Target, a segment of human CEMIP (UniProt Q8WUJ3): NDFAYIEVDGKKYPSSEDGIQVVVIDGNQGRVVSHTSFRNSILQGIPWQLFNYVATIPDNSIVLMASKGRYVSRGPWTRVLEKLGADRGLKLKEQMAFVGFKGSFRPIWVTLDTEDHKAKIFQVVPIPVVKKKKL

Starting nanobody (VHH): QVQLVESGGGLVQPGGSLRLSCAASGFTFSDHEMIWVRQAPGKGPEWIAYIYDSGDTMRDDSTKGRFTISRDNAKNTLYLQMTSLKPEDTALYYCIRGWSEKSFHDVRGPGTQVTVSS

Predicted complex (target, then binder):
Amino acid sequence: NDFAYIEVDGKKYPSSEDGIQVVVIDGNQGRVVSHTSFRNSILQGIPWQLFNYVATIPDNSIVLMASKGRYVSRGPWTRVLEKLGADRGLKLKEQMAFVGFKGSFRPIWVTLDTEDHKAKIFQVVPIPVVKKKKL
Amino acid sequence: QVQLVESGGGLVQPGGSLRLSCAASGFTFSDHEMIWVRQAPGKGPEWIAYIYDSGDTMRDDSTKGRFTISRDNAKNTLYLQMTSLKPEDTALYYCIRGWSEKSFHDVRGPGTQVTVSS
Repeated sequence: NDFAYIEVDGKKYPSSEDGIQVVVIDGNQGRVVSHTSFRNSILQGIPWQLFNYVATIPDNSIVLMASKGRYVSRGPWTRVLEKLGADRGLKLKEQMAFVGFKGSFRPIWVTLDTEDHKAKIFQVVPIPVVKKKKL
Repeated sequence: QVQLVESGGGLVQPGGSLRLSCAASGFTFSDHEMIWVRQAPGKGPEWIAYIYDSGDTMRDDSTKGRFTISRDNAKNTLYLQMTSLKPEDTALYYCIRGWSEKSFHDVRGPGTQVTVSS
């Protein structure tokens, strides 16, 4: 029931732990280069691991994020969504899905869906193609 | 050398006020977002307030509006104005350097003790 995953070009990246999962895609070739999960204990307080991880993502990367279970929906960690293109001051609900971008501009396909029951994004990114995730 | 040094803590009675300062050196203070955090004995760290490089702020609801973060970029100093202090506010208070544009390199100070007691 709280089954969450990110899917890119038909390949699923599931998560078994509550928290946030992240998939990074090389924006030049469209290949997945990492899949990482951040459990709630890492997201609470000041999430050094998440901040450092996002800071080291190369420019021109597509960054997918999805919640799993009861995740930490408030706090400083949410600043990384803004660094990846989300609007400032967004209020996250009980579930979230996010397609973001690490780079000097904000593509129009950057998208956040946050809902109390199920958050889902399906999107095709034109350069290179970015496959969407399903929760 | 990058450094953050907090000051302004001390013993205060319930209902009192304190203004904490965080003096920054060794980096371009105005380019960075800043954070106040506290840690009470036996508990994990608790963020209090966040200030963007623009001056906009984000604050944790647990303080119910009693604490206000601010910055003075000309003095390279971050502030936390605390009012209506309660015994549960007793903690080590410290500042953290946050993001500059798209990079993050965490730096924290040693903290200043705030004790709220009769």

The site centered on two helical stretches of the target and their adjoining loops. One offered a hydrophobic surface of Ile46, Trp48, Phe51, Val54 and Ala55, met mainly by the binder's CDR3. The other presented Pro76 and the charged Arg79, Glu82, Lys83 and Arg88, met largely by CDR1 and CDR2. Residues are numbered sequentially along each chain, not by an antibody scheme. All structures and changes in binding were computed, not measured.

## Variant 1: p.Ile96Glu

Binder Ile96, in CDR3, rested against target Trp48. Modeling suggested that, upon p.Ile96Glu, the binder roughly retained its affinity, so the starting design remained the incumbent, or best design so far.

Glutamate still lay against target Trp48, perhaps through its methylene groups. Elsewhere, binder Trp47 gained a hydrogen bond to the backbone of target Gln44, while binder Asp56 lost its salt bridge to target Arg88.

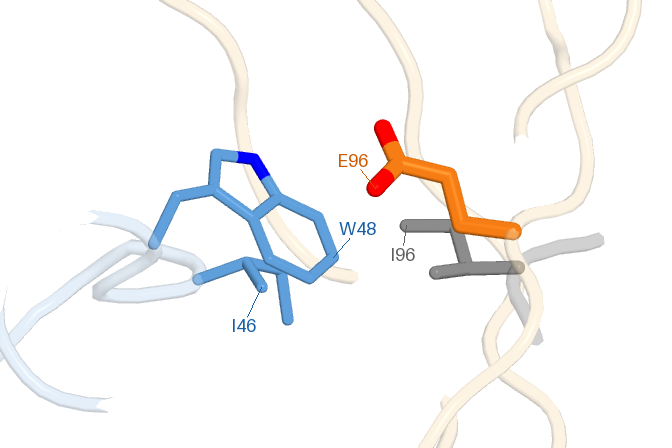
The p.Ile96Glu mutation, with the old side chain gray, the new one orange, and target Ile46 and Trp48 blue. Here and below, any dashes link polar atoms that lie close in one sampled model; the description keeps to bonds found in a majority of the models.

## Variant 2: p.Glu33Gln

Binder Glu33, in CDR1, formed salt bridges with target Arg79 and Lys83. After p.Glu33Gln, the binder was predicted to hold on far more loosely than the incumbent did, and the mutation was dropped.

No reliable bound structure emerged. Glutamine has nearly glutamate's shape but no charge, which pointed to the missing salt bridges as the cause.

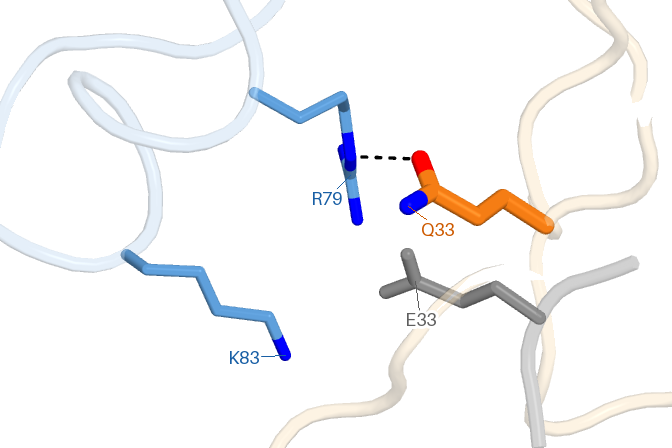
The p.Glu33Gln mutation with target Arg79 and Lys83.

## Variant 3: p.Ile96Gln

This mutation put a neutral amide in place of the isoleucine touching target Trp48. Judged against the incumbent, p.Ile96Gln conferred little change in predicted binding and was not kept.

Gln96 leaned on target Ile46 instead. Binder Tyr50 reached target Phe51, but binder Glu33 and Glu101 lost their bonds to target Lys83, so gains and losses may have canceled.

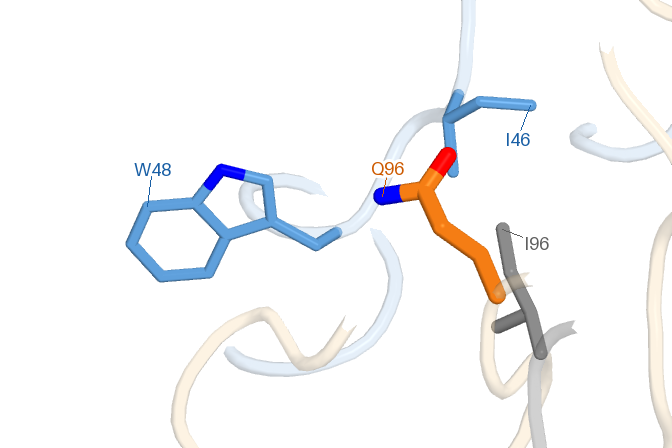
The p.Ile96Gln mutation with target Ile46 and Trp48.

## Variant 4: p.Ile96Ala

Here the isoleucine against target Trp48 was cut back to a methyl group. Modeling suggested that, upon p.Ile96Ala, the binder gained affinity, and this variant became the incumbent.

Alanine still touched target Trp48. Binder Ile35 switched from target Ile46 to Trp48, while binder Pro45 and Tyr94 closed on Ile46. The smaller residue probably let its neighbors settle around these hydrophobic side chains.

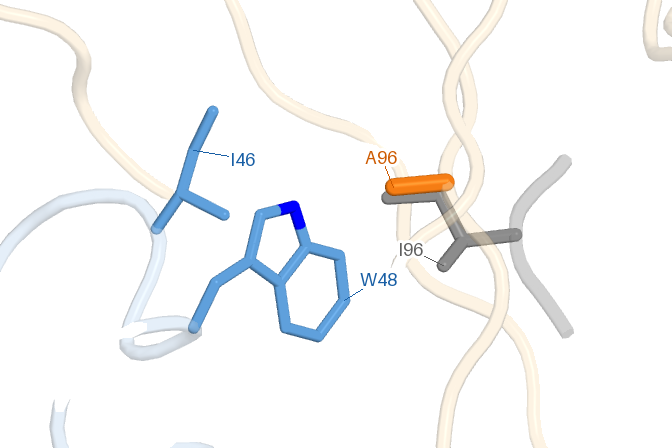
The p.Ile96Ala mutation with target Ile46 and Trp48.

## Variant 5: p.Glu33Trp

A large aromatic replaced the glutamate paired with target Arg79 and Lys83. After p.Glu33Trp, the binder was expected to hold on about as tightly as the incumbent, which stayed in place.

Trp33 made no salt bridges but lay against target Phe51, Pro76 and Arg79. That broad packing plausibly made up for the lost charge, as glutamine had not.

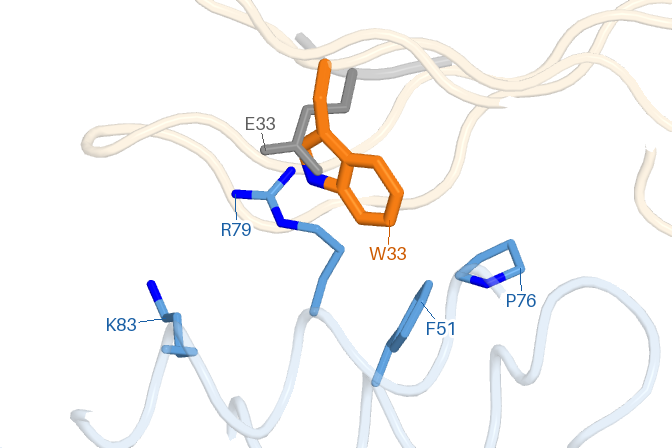
The p.Glu33Trp mutation with target Phe51, Pro76, Arg79 and Lys83.

## Variant 6: p.Glu33Ser

The same glutamate, bridging target Arg79 and Lys83, gave way to a small hydroxyl side chain. Judged against the incumbent, p.Glu33Ser conferred greatly diminished binding in the prediction and was discarded.

The binder could not be placed with confidence. Serine presumably supplied neither glutamate's charge nor tryptophan's compensating surface.

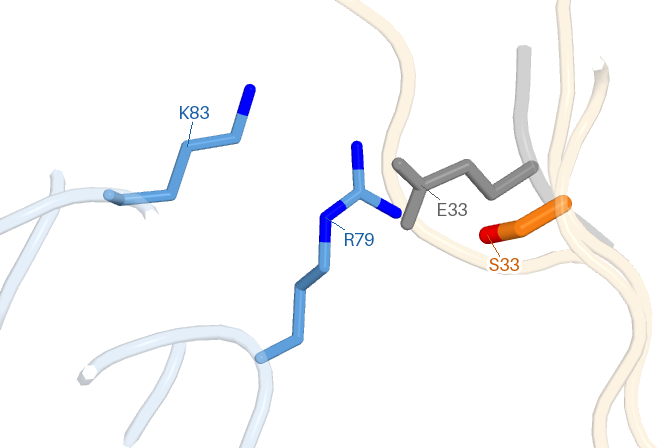
The p.Glu33Ser mutation with target Arg79 and Lys83.

## Variant 7: p.Glu33Asp

This mutation shortened the acid facing target Arg79 and Lys83 by one methylene. Modeling suggested that, upon p.Glu33Asp, the binder gained affinity, and Asp33 joined Ala96 in the incumbent.

Aspartate kept only the bridge to target Arg79. Binder Ala96 shifted from target Trp48 to Ile46, and binder Arg97 gained a backbone hydrogen bond to target Trp48. The shorter acid may have preserved charge pairing while allowing a better overall fit.

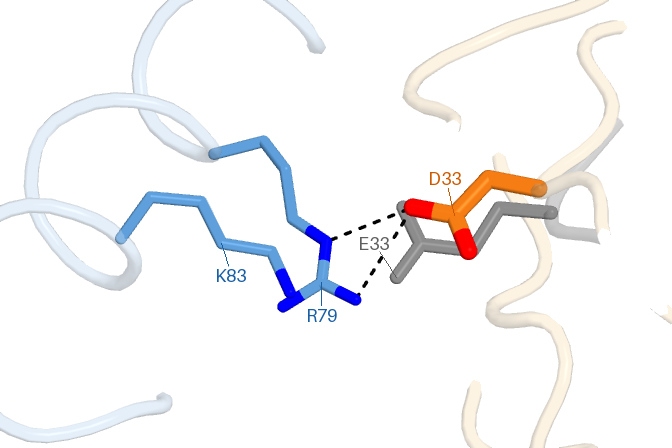
The p.Glu33Asp mutation with target Arg79 and Lys83.

## Variant 8: p.His105Leu

Binder His105, in CDR3, only grazed target Trp48. After p.His105Leu, the modeled binder held on about as tightly as the incumbent did, and histidine stayed.

Leucine found no lasting contact, suggesting that this side chain contributed little. Nearby, binder Phe104 traded packing against target Asn52 for a backbone hydrogen bond to it.

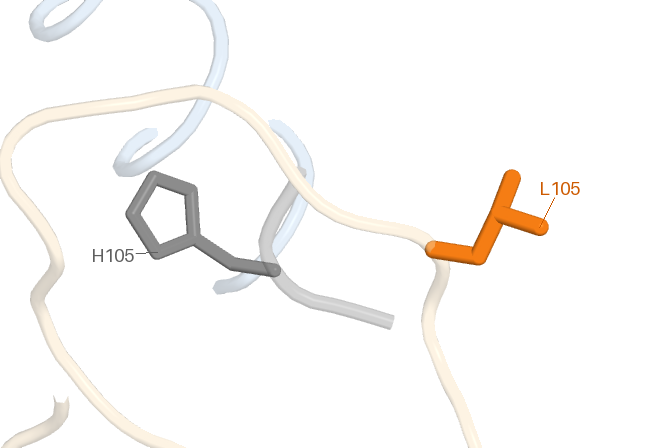
The p.His105Leu mutation, with the old binder overlaid on the new pose and no target residue near enough to draw.

## Variant 9: p.Phe104Trp

Binder Phe104, also in CDR3, sat against target Asn52. Judged against the incumbent, p.Phe104Trp conferred essentially no change in computed binding and was set aside.

Tryptophan met the same target residue, as now did binder His105. The larger ring apparently found little more to grip.

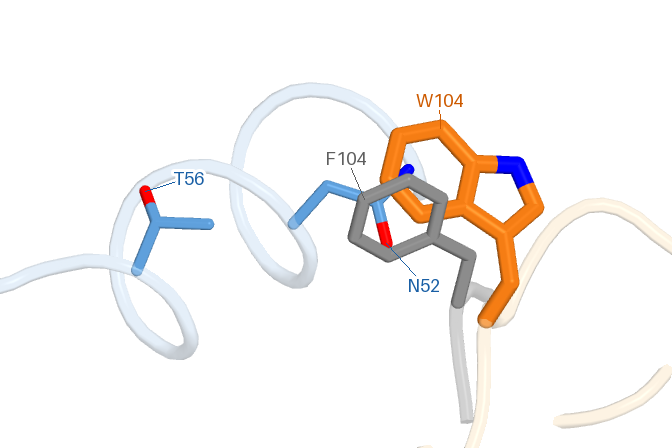
The p.Phe104Trp mutation with target Asn52 and Thr56.

## Variant 10: p.Phe104Lys

A flexible, positively charged chain replaced the phenyl ring on target Asn52. Modeling suggested that, upon p.Phe104Lys, the binder retained about the same affinity, leaving the incumbent unchanged.

Lysine merely brushed target Asn52, so the ring's packing there had probably been worth little.

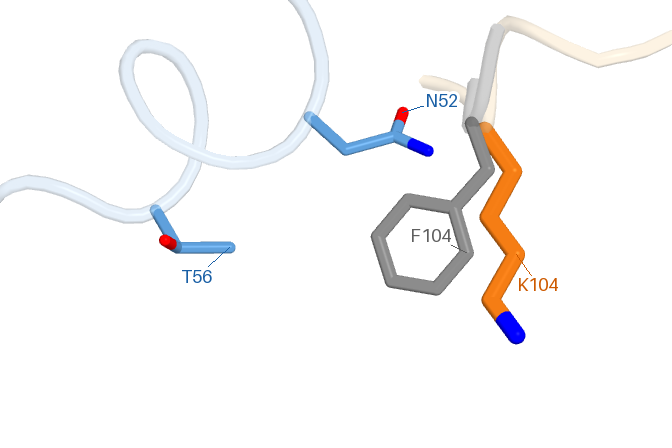
The p.Phe104Lys mutation with target Asn52 and Thr56.

## Variant 11: p.Phe104Tyr

This mutation added a hydroxyl to the ring beside target Asn52. After p.Phe104Tyr, the binder was predicted to hold on slightly more tightly than the incumbent did, and replaced it.

Tyr104 lay against target Trp48 and made a backbone hydrogen bond to target Asn52. Binder Asp106 gained a hydrogen bond to that tryptophan, while binder Arg97 and Arg108 lost contacts with it. The small gain may have reflected this resettling of CDR3.

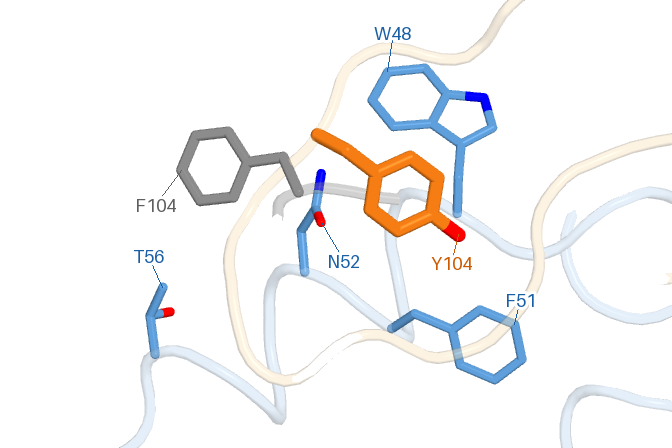
The p.Phe104Tyr mutation with target Trp48, Phe51, Asn52 and Thr56.

## Variant 12: p.Arg97Met

Binder Arg97, in CDR3, made only glancing contact with target Ile46. Judged against the incumbent, p.Arg97Met conferred slightly diminished predicted binding, and arginine was retained.

Methionine skimmed target Ile46 and Trp48, while binder Tyr104 lost its hold on target Trp48 and Asn52. Arginine may therefore have helped indirectly, by supporting the loop's shape.

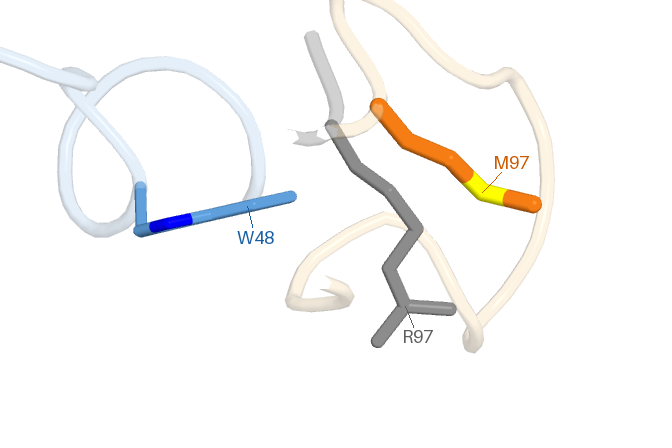
The p.Arg97Met mutation with target Trp48.

## Variant 13: p.Ala96Ile

Binder Ala96, now against target Ile46, reverted to the starting residue. Modeling suggested that, upon p.Ala96Ile, the binder lost affinity, so alanine stayed.

Isoleucine returned to target Trp48. Binder Trp47 gained contacts, but binder Ile35 left target Pro76, and binder Glu101 lost a salt bridge to target Lys83. Bulk here seemed to alter how the whole binder sat.

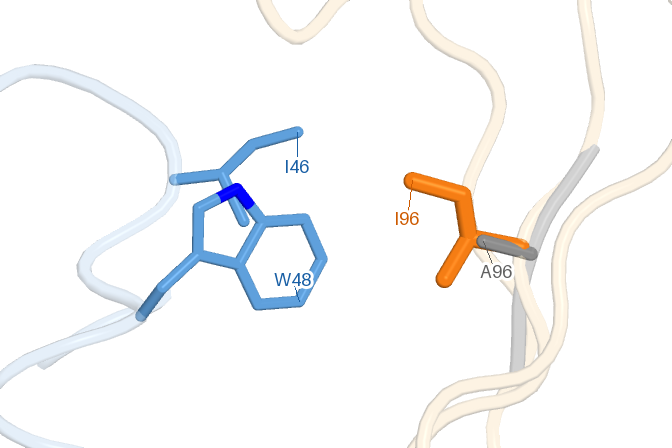
The p.Ala96Ile mutation with target Ile46 and Trp48, the old binder overlaid on the new pose.

## Variant 14: p.Tyr104Ile

Binder Tyr104 touched target Trp48 and had a backbone hydrogen bond to target Asn52. After p.Tyr104Ile, the binder was expected to hold on more loosely than the incumbent did, and tyrosine was kept.

Isoleucine nestled against target Phe51, Asn52 and Ala55 instead. Binder Ile35 and Tyr50 lost contact with target Pro76 and Arg79, respectively, so the new packing may have come at the expense of the wider interface.

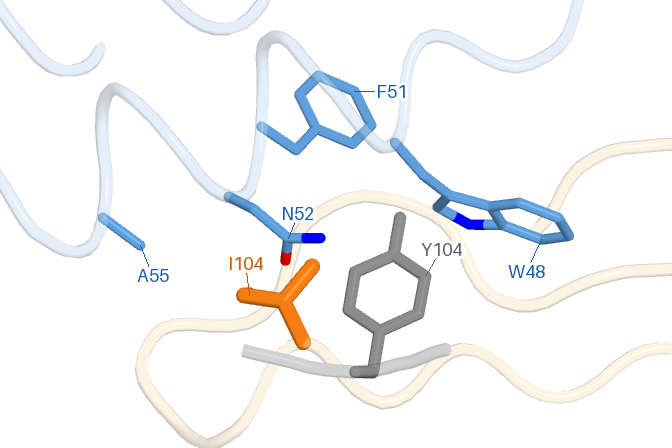
The p.Tyr104Ile mutation with target Trp48, Phe51, Asn52 and Ala55.

## The resulting design

The best design overall was variant 11, carrying p.Glu33Asp + p.Ile96Ala + p.Phe104Tyr. Its predicted binding was far better than the starting design's, and its interface was modeled with moderate confidence.

Final sequence: QVQLVESGGGLVQPGGSLRLSCAASGFTFSDHDMIWVRQAPGKGPEWIAYIYDSGDTMRDDSTKGRFTISRDNAKNTLYLQMTSLKPEDTALYYCARGWSEKSYHDVRGPGTQVTVSS

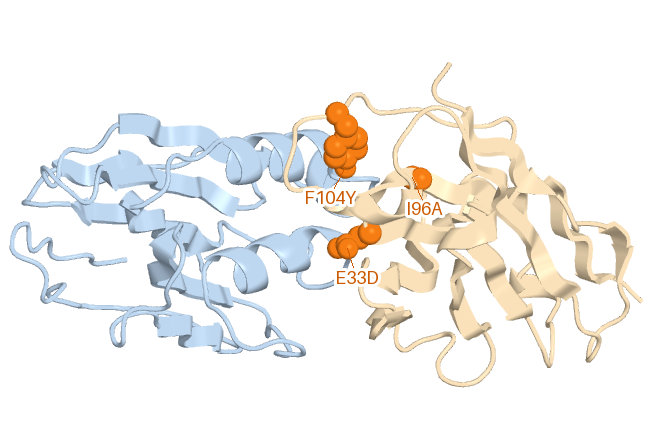
The final complex, with the target pale blue, the binder pale orange and side chains that differ from the start as orange spheres.

## What the predictions favored

On the target's charged side, the predictions favored a short acid at binder position 33, paired with target Arg79. Tryptophan matched glutamate there, whereas glutamine and serine were the clearest substitutions to avoid. Binder Asp56, Asp61 and Glu101 added salt bridges to target Arg88, Arg74 and Lys83, respectively. Binder Trp47, Tyr50, Tyr52 and especially Trp99, which spanned both helical stretches, supplied aromatic packing. These supporting positions were never mutated, so their importance was inferred from contacts alone.

On the hydrophobic side, around target Ile46 and Trp48, the predictions favored small alanine at binder position 96 over the bulkier residues tried. They slightly preferred arginine to methionine at 97 and accepted histidine or leucine at 105. Position 104 tolerated phenylalanine, tryptophan and lysine about equally, but tyrosine held a slight edge, and exchanging it for isoleucine was a change to avoid.